User: The target is a Nudix hydrolase domain-containing protein from Eubacteriales: MGYILDLRKTLGSRPFIMAGAGVLLINEKNEILLGKRTDNGCWDYPAGSMELGESFEECARREVLEETGLLCGKLEFFMDLSGKDTLYKYPNGDQVYLAVILYICRDFSGDMKVQENEVITQKFFALDALPENSDPLGLGLLEKVREHIKNKH

The starting minibinder is: SDEEEAEYYRKEYGALADHIIERAEKLEDPEEGREMIEDFLDILSKSPLKYAKEFGKEKLKELQ

In silico complex, binder last:
């Protein structure tokens, strides 16, 4: 059992702030790696909550390794995600506000392996052809990524 | 510098290794745990990422 599950037992369904990190994995074709999640069917980038004692970058690398089987090299800071618009409600009624750092990583390697029971499948999508159901918070994050990449090229 | 970059990645890949070791130690079968650690280090040692390859090769030698 992880730290977050233990904390949730104490808090019940009350909202709390979840610290975490995520990685926007971008390949040479400027496609982004998304996984289709088992719990809500949304396409999402690899991300998750920090364990006690982890830095943001350690969390980012661990979550990518766990969810995708890929090993990250250089992580480039992209943005932070925090505040009132980050409320995420899990299907079971639990609630969190996010305090996460999002990185871009172009420097990754390995053979992709889905994390069974959390991810149905993984796929690279062109940033101008993102799947439906890829904006679970309604914040347009992947559109921000697309604009960021377009303005750099 | 190259030295600072190398130290950075040594710390980062070391943290991943510590995570894998912690999981391996929770397994009932010690041989499964050893295999988990060795498989992870093998992935690193074969990675085209420079510092991952160096870290993996160094740590695999330490197991021998």
């Amino acid at each position: 059992m992880g730290y977050i599950l233990d904390l949730r037992k104490t808090l019940g369904s009350r909202p709390f702030i979840m610290a975490g990190a995520g990685v926007l994995l971008i390949n040479e074709k400027n496609e982004i790696l998304l996984g289709k999640r088992t719990d809500n069917g949304c396409w999402d980038y690899p991300a998750g909550s920090m364990e006690l004692g982890e830095s943001f970058e350690e969390c980012a690398r661990r979550e990518v390794l766990e969810e995708t089987g890929l090993l990250c090299g250089k992580l480039e800071f992209f943005m932070d995600l925090s505040g009132k618009d980050t409320l995420y409600k899990y299907p079971n009624g639990d609630q969190v506000y996010l305090a996460v750092i999002l990185y871009i990583c172009r420097d990754f390697s390995g053979d992709m392996k889905v994390q069974e029971n959390e991810v149905i499948t993984q796929k690279f999508f062109a940033l101008d052809a993102l799947p439906e159901n890829s904006d679970p918070l309604g914040l347009g994050l992947l559109e921000k990524v697309r604009e960021h990449i377009k303005n750099k090229h | 510098s190259d030295e600072e970059e190398a130290e950075y990645y040594r710390k980062e890949y070391g943290a991943l290794a510590d995570h894998i070791i912690e999981r391996a130690e929770k397994l009932e079968d010690p041989e499964e745990g050893r295999e988990m650690i060795e498989d992870f280090l093998d992935i690193l040692s074969k990675s085209p990422l420079k510092y991952a390859k160096e870290f993996g090769k160094e740590k695999l030698k330490e197991l021998q």

Expert: Every structure here, and every gain, loss or tie in binding, is computed rather than measured.

User: What does H19E/L49N do? Binder H19 meets target R62 and hydrogen-bonds to E66, while loop residue L49 touches target L71, D107 and S109.

Expert: Computed binding goes down sharply, and the candidate cannot be placed reliably. Glutamate may repel target E66, and asparagine probably suits L71 poorly.

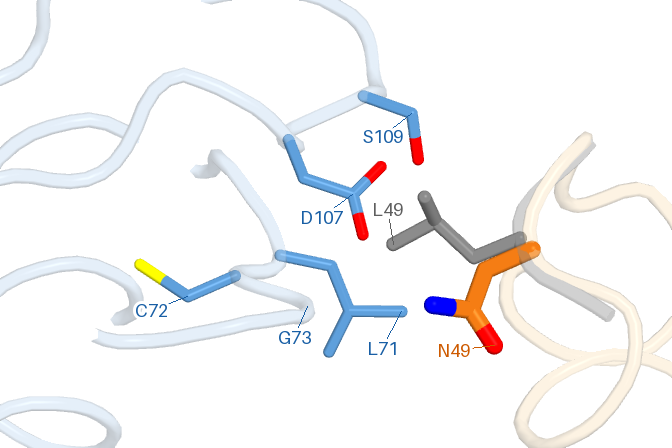
L49N overlaid on the starting pose near target L71 and D107, with old side chains gray, new ones orange and target residues blue. These views use one predicted model apiece and draw its polar contacts as dashes; a bond that most other predictions lack is treated as absent in the text.

User: And E12Q/A52F? E12 forms a salt bridge with target R61 but lies near the like-charged E57 and E58. A52 grazes target L71.

Expert: The predicted effect is strongly negative, leaving the binding mode uncertain. The lost bridge or phenylalanine's bulk could be responsible.

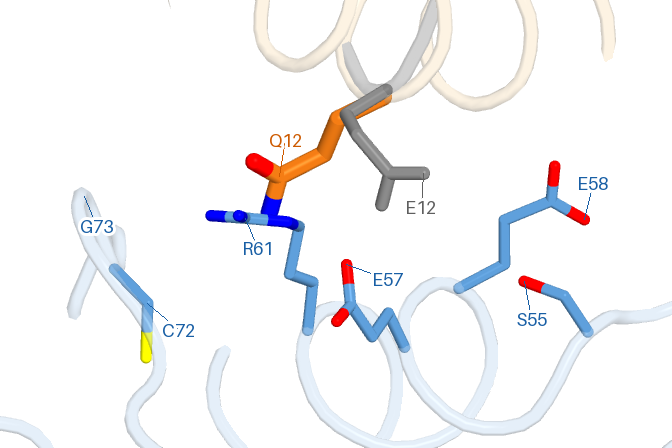
E12Q overlaid on the starting pose near target E57, E58 and R61.

User: What about A15M/L49F? A15 rests against target E58, and L49 against L71, D107 and S109.

Expert: This is expected to be a much weaker binder. No dependable arrangement emerges, perhaps because the larger side chains crowd the interface.

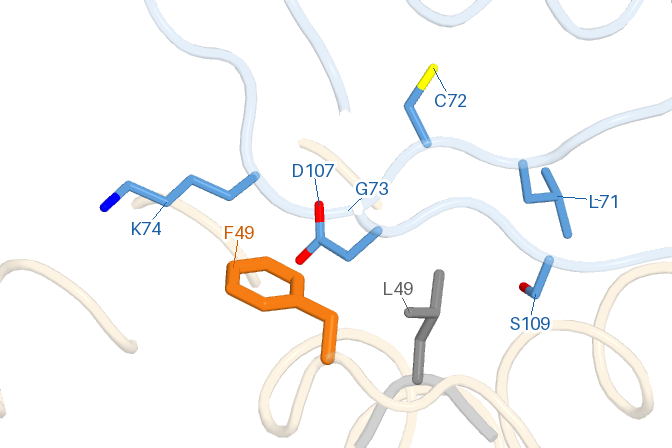
L49F near target L71, D107 and S109.

User: How does R23K/L49I fare? R23 forms a salt bridge with target E66, and L49 has those same neighbors.

Expert: Computed binding goes up, making this the incumbent. K23 has no lasting target contact, while I49 touches target L71, G73 and D107. Isoleucine may fit better, though the edits are not separated.

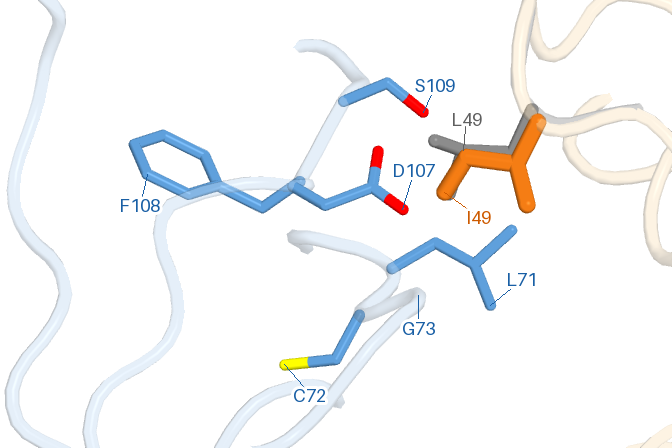
L49I near target L71, G73 and D107.

User: What happens with I43M/L44M in the second helix? I43 makes no regular target contact, and L44 leans on target L71.

Expert: The pair is predicted to be helpful and joins the incumbent. Both methionines reach target L71, and binder I20 now meets target L65. Flexible, nonpolar chains plausibly cover this hydrophobic patch more fully.

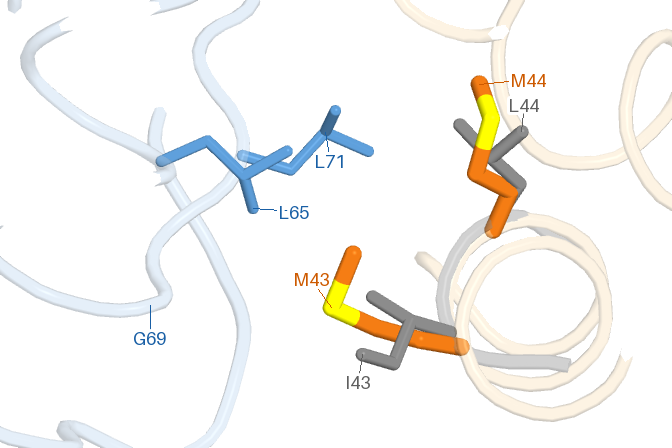
I43M and L44M near target L65 and L71.

User: And Y8R/A15H/S47I? Y8 hydrogen-bonds to target E57 and R61, A15 adjoins E58, and S47 hydrogen-bonds to S109.

Expert: Computed binding falls steeply, with no trustworthy placement. Removing the tyrosine and serine hydroxyls may cost their hydrogen bonds, but no single edit can be blamed.

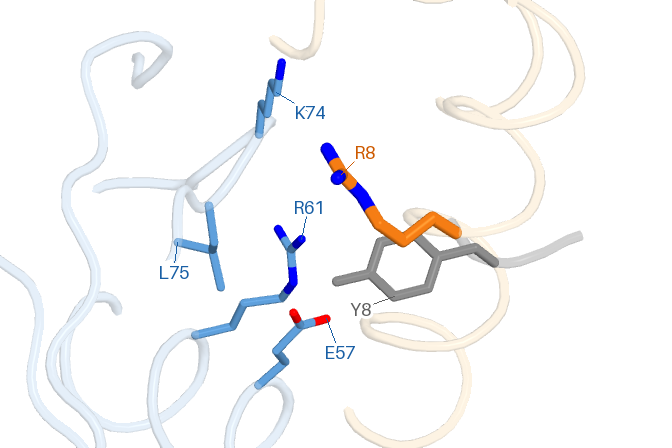
Y8R overlaid on the incumbent's pose near target E57 and R61.

User: What about E12K/L16K/I20W? E12 pairs with target R61, L16 lies against R62 and L65, and I20 touches L65.

Expert: The set is predicted to be very harmful, and its position is unresolved. The lysines bring positive charge toward the target's arginines, and tryptophan may be too large.

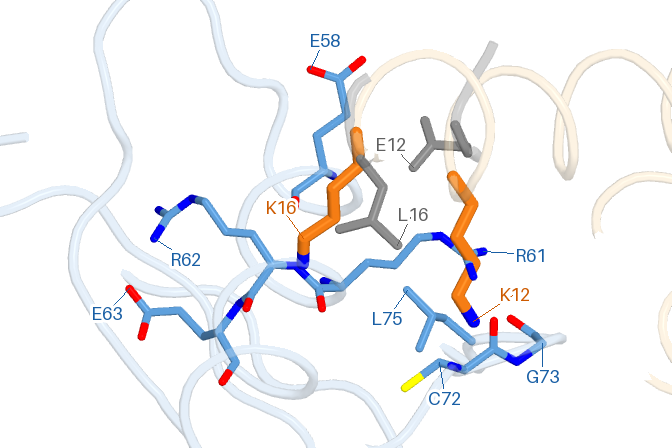
E12K and L16K overlaid on the incumbent's pose near target E58, R61 and R62.

User: How about E12T/S47E? The old residues bond to target R61 and S109, respectively.

Expert: A much weaker binder is expected, without a reliable docking geometry. Threonine is short and less suited to a helix, while E47 might repel nearby target D107.

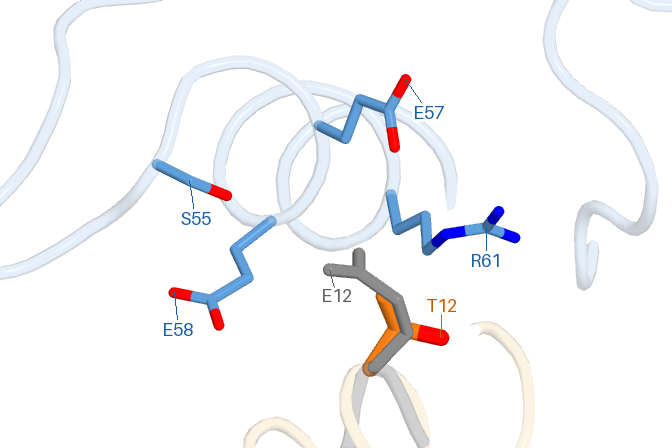
E12T overlaid on the incumbent's pose near target E57, E58 and R61.

User: What does I20V/E22R/D42E do? I20 touches target L65, whereas E22 and D42 have no persistent target partners.

Expert: The predicted effect is positive, and all three edits enter the incumbent. V20 only brushes target L65, and R22 and E42 stay unengaged, so the contacts do not explain the gain.

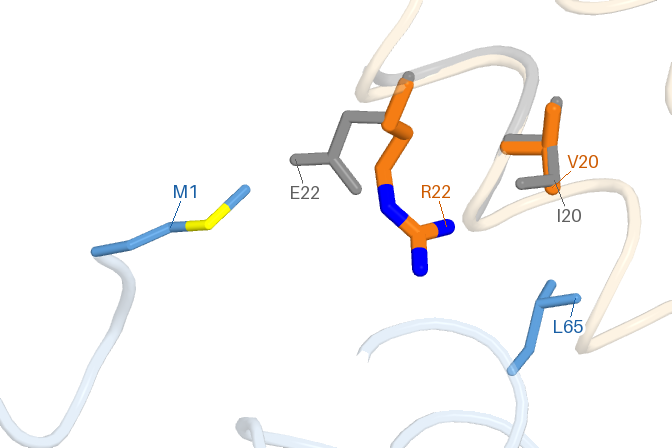
I20V and E22R with target M1 and L65.

User: And E12Q/V20S? E12 bridges to target R61, and V20 skims L65.

Expert: Computed binding goes down substantially. Q12 hydrogen-bonds to target R61, but S20 disengages. Binder L16 loses target L65, I49 loses C72, and Y9 loses its bond to the K74 backbone. Serine may unsettle the nonpolar packing.

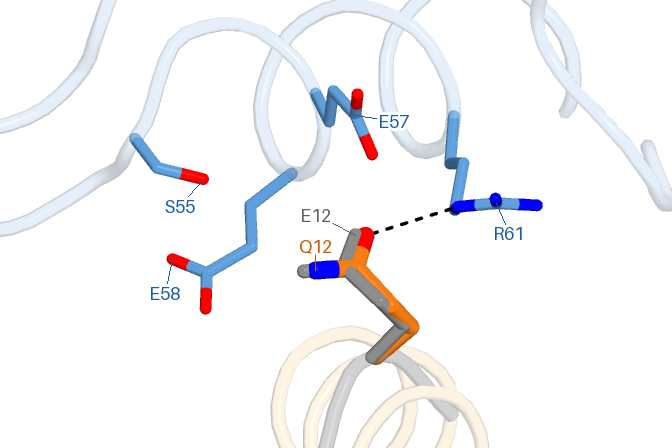
E12Q near target E57, E58 and R61.

User: What about F40Y/A52V? F40 sits against target L65, and A52 lightly touches L71.

Expert: This is predicted to be harmful. Y40 reaches both target leucines and V52 still grazes L71, but binder Y9 loses its bond to target K74 and I49 loses C72. Added bulk may nudge the binder out of place.

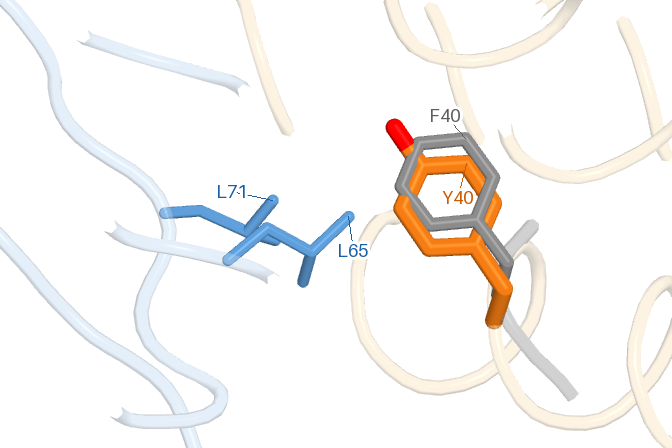
F40Y near target L65 and L71.

User: How does E12Q/F40L compare? E12 pairs with target R61, and F40 with L65.

Expert: It is predicted to be harmless but no better, so the incumbent stays. Q12 hydrogen-bonds to target R61 and L40 keeps L65, although binder Y9's bond to K74 disappears. The salt bridge looks dispensable, suggesting that A52F and V20S drive the earlier E12Q losses.

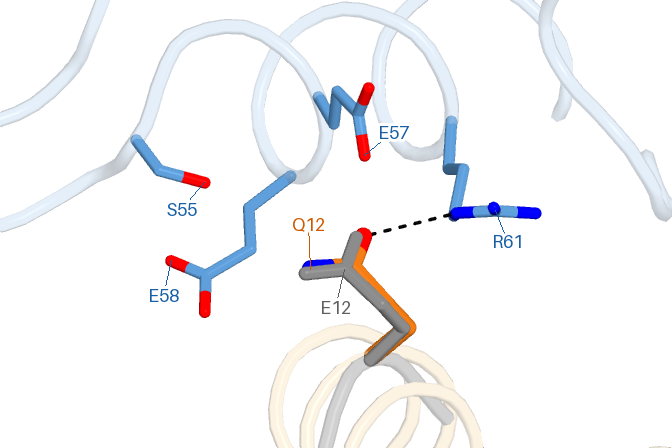
E12Q beside target R61, E57 and E58.

User: And E12Y/L16Y/M44L? E12 meets target R61, L16 touches R61, R62 and L65, and M44 touches L71.

Expert: The predicted effect is heavily negative, with no clear binding mode. L44 already occurs in the starting design, so crowding by the tyrosines seems the likelier cause.

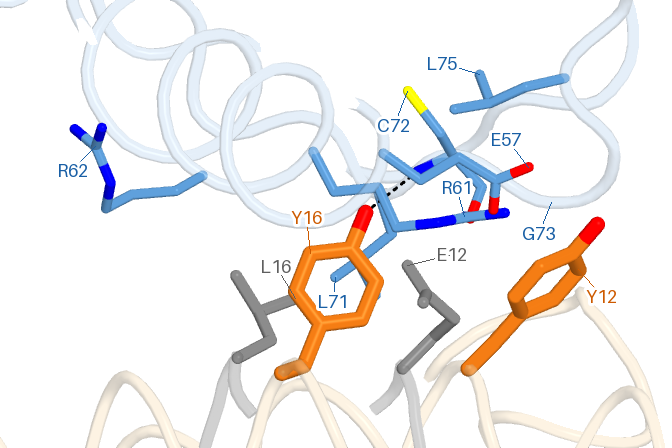
E12Y and L16Y near target E57, R61 and R62.

User: What happens with E12V/M44I? The old residues contact target R61 and L71, respectively.

Expert: Computed binding drops sharply, and the placement is uncertain. Valine cannot hydrogen-bond to R61 through its side chain, and both replacements branch near the backbone, which may suit these helical sites poorly.

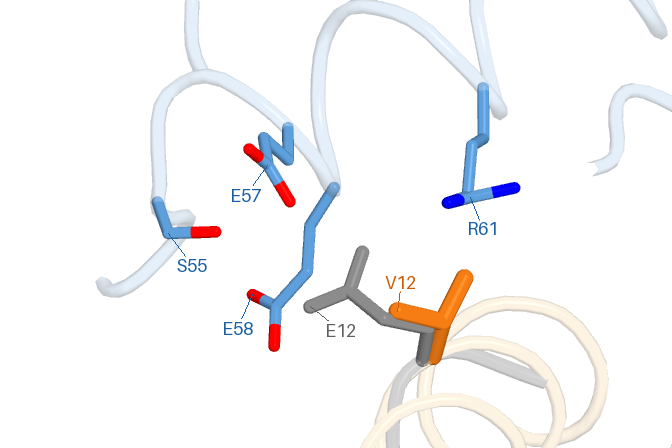
E12V overlaid on the incumbent's pose near target E57, E58 and R61.

User: How about Y8W/S47R? Y8 hydrogen-bonds to target E57 and R61, and S47 to S109.

Expert: This is expected to be a far weaker binder. R47 bonds to target S109, touches L71 and gains a salt bridge with D107, while binder M43 adds target L65 and L70. However, W8 disengages and Y9 loses target G73 and K74. Losing the tyrosines' grip probably outweighs the additions.

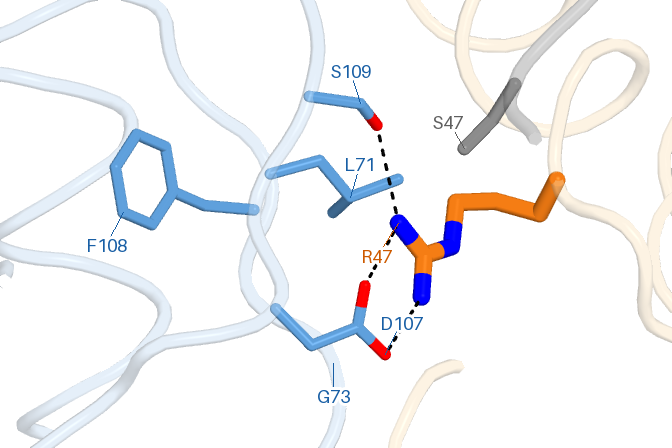
S47R near target L71, D107 and S109.

User: And H19F/F40S? H19 touches target R62 and hydrogen-bonds to E66, while F40 covers L65.

Expert: The pair is predicted to be severely harmful. F19 keeps both target neighbors without the hydrogen bond, and S40 lets go of L65. Either loss could matter.

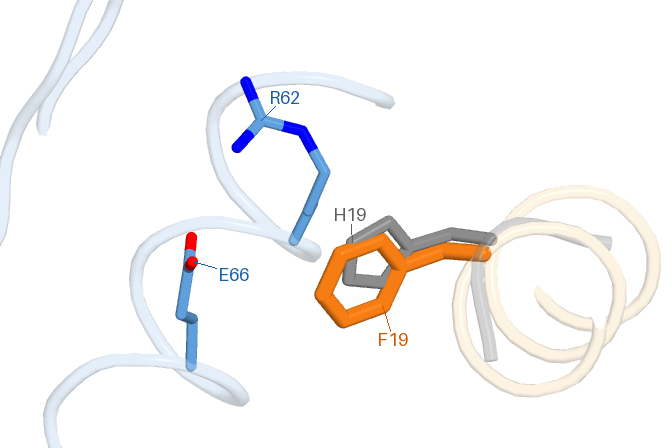
H19F near target R62 and E66.

User: What does E12K/A15K do? E12 bridges to target R61 near E57 and E58, and A15 touches E58.

Expert: Computed binding goes down. Both lysines form salt bridges with target E58, but binder Y8 loses its packing against E57 and its bond to R61, and I49 loses C72. The new pairs may come at the expense of the existing fit.

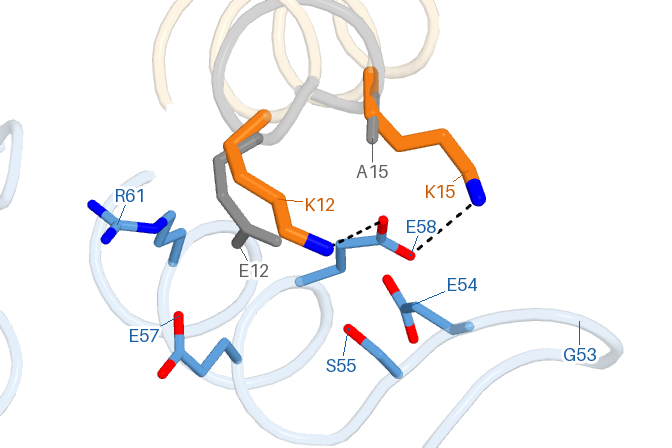
E12K and A15K near target E57, E58 and R61.

User: Which design comes out best, and what does this target want?

Expert: The best carries I20V/E22R/R23K/D42E/I43M/L44M/L49I and is expected to be a much stronger binder than the start, with a confidently modelled interface: SDEEEAEYYRKEYGALADHVIRKAEKLEDPEEGREMIEDFLEMMSKSPIKYAKEFGKEKLKELQ

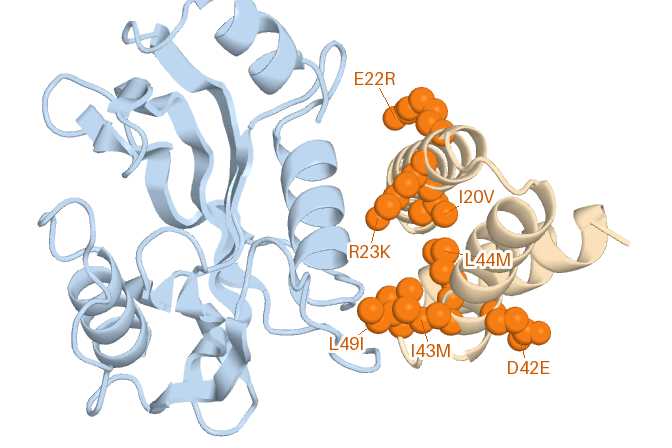
The final complex, with the target pale blue, the binder pale orange and side chains that differ from the start as orange spheres.

The predictions favor nonpolar cover for target L65 and L71: leucine at binder position 16, phenylalanine or leucine at 40, methionines at 43 and 44, and isoleucine at 49.

Around that patch, they favor keeping the hydrogen bonds from binder Y8 to target E57 and R61, Y9 and Y13 to the K74 and C72 backbone, H19 to E66, and S47 to S109. Position 12 accepts glutamate or glutamine facing target R61, and alanine suits position 15.

They disfavor candidates with extra bulk at binder positions 15, 16 or 52, serine at 20 or 40, or new salt bridges accompanied by loss of Y8's contacts. Because every candidate combines edits, these preferences for individual positions remain inferences.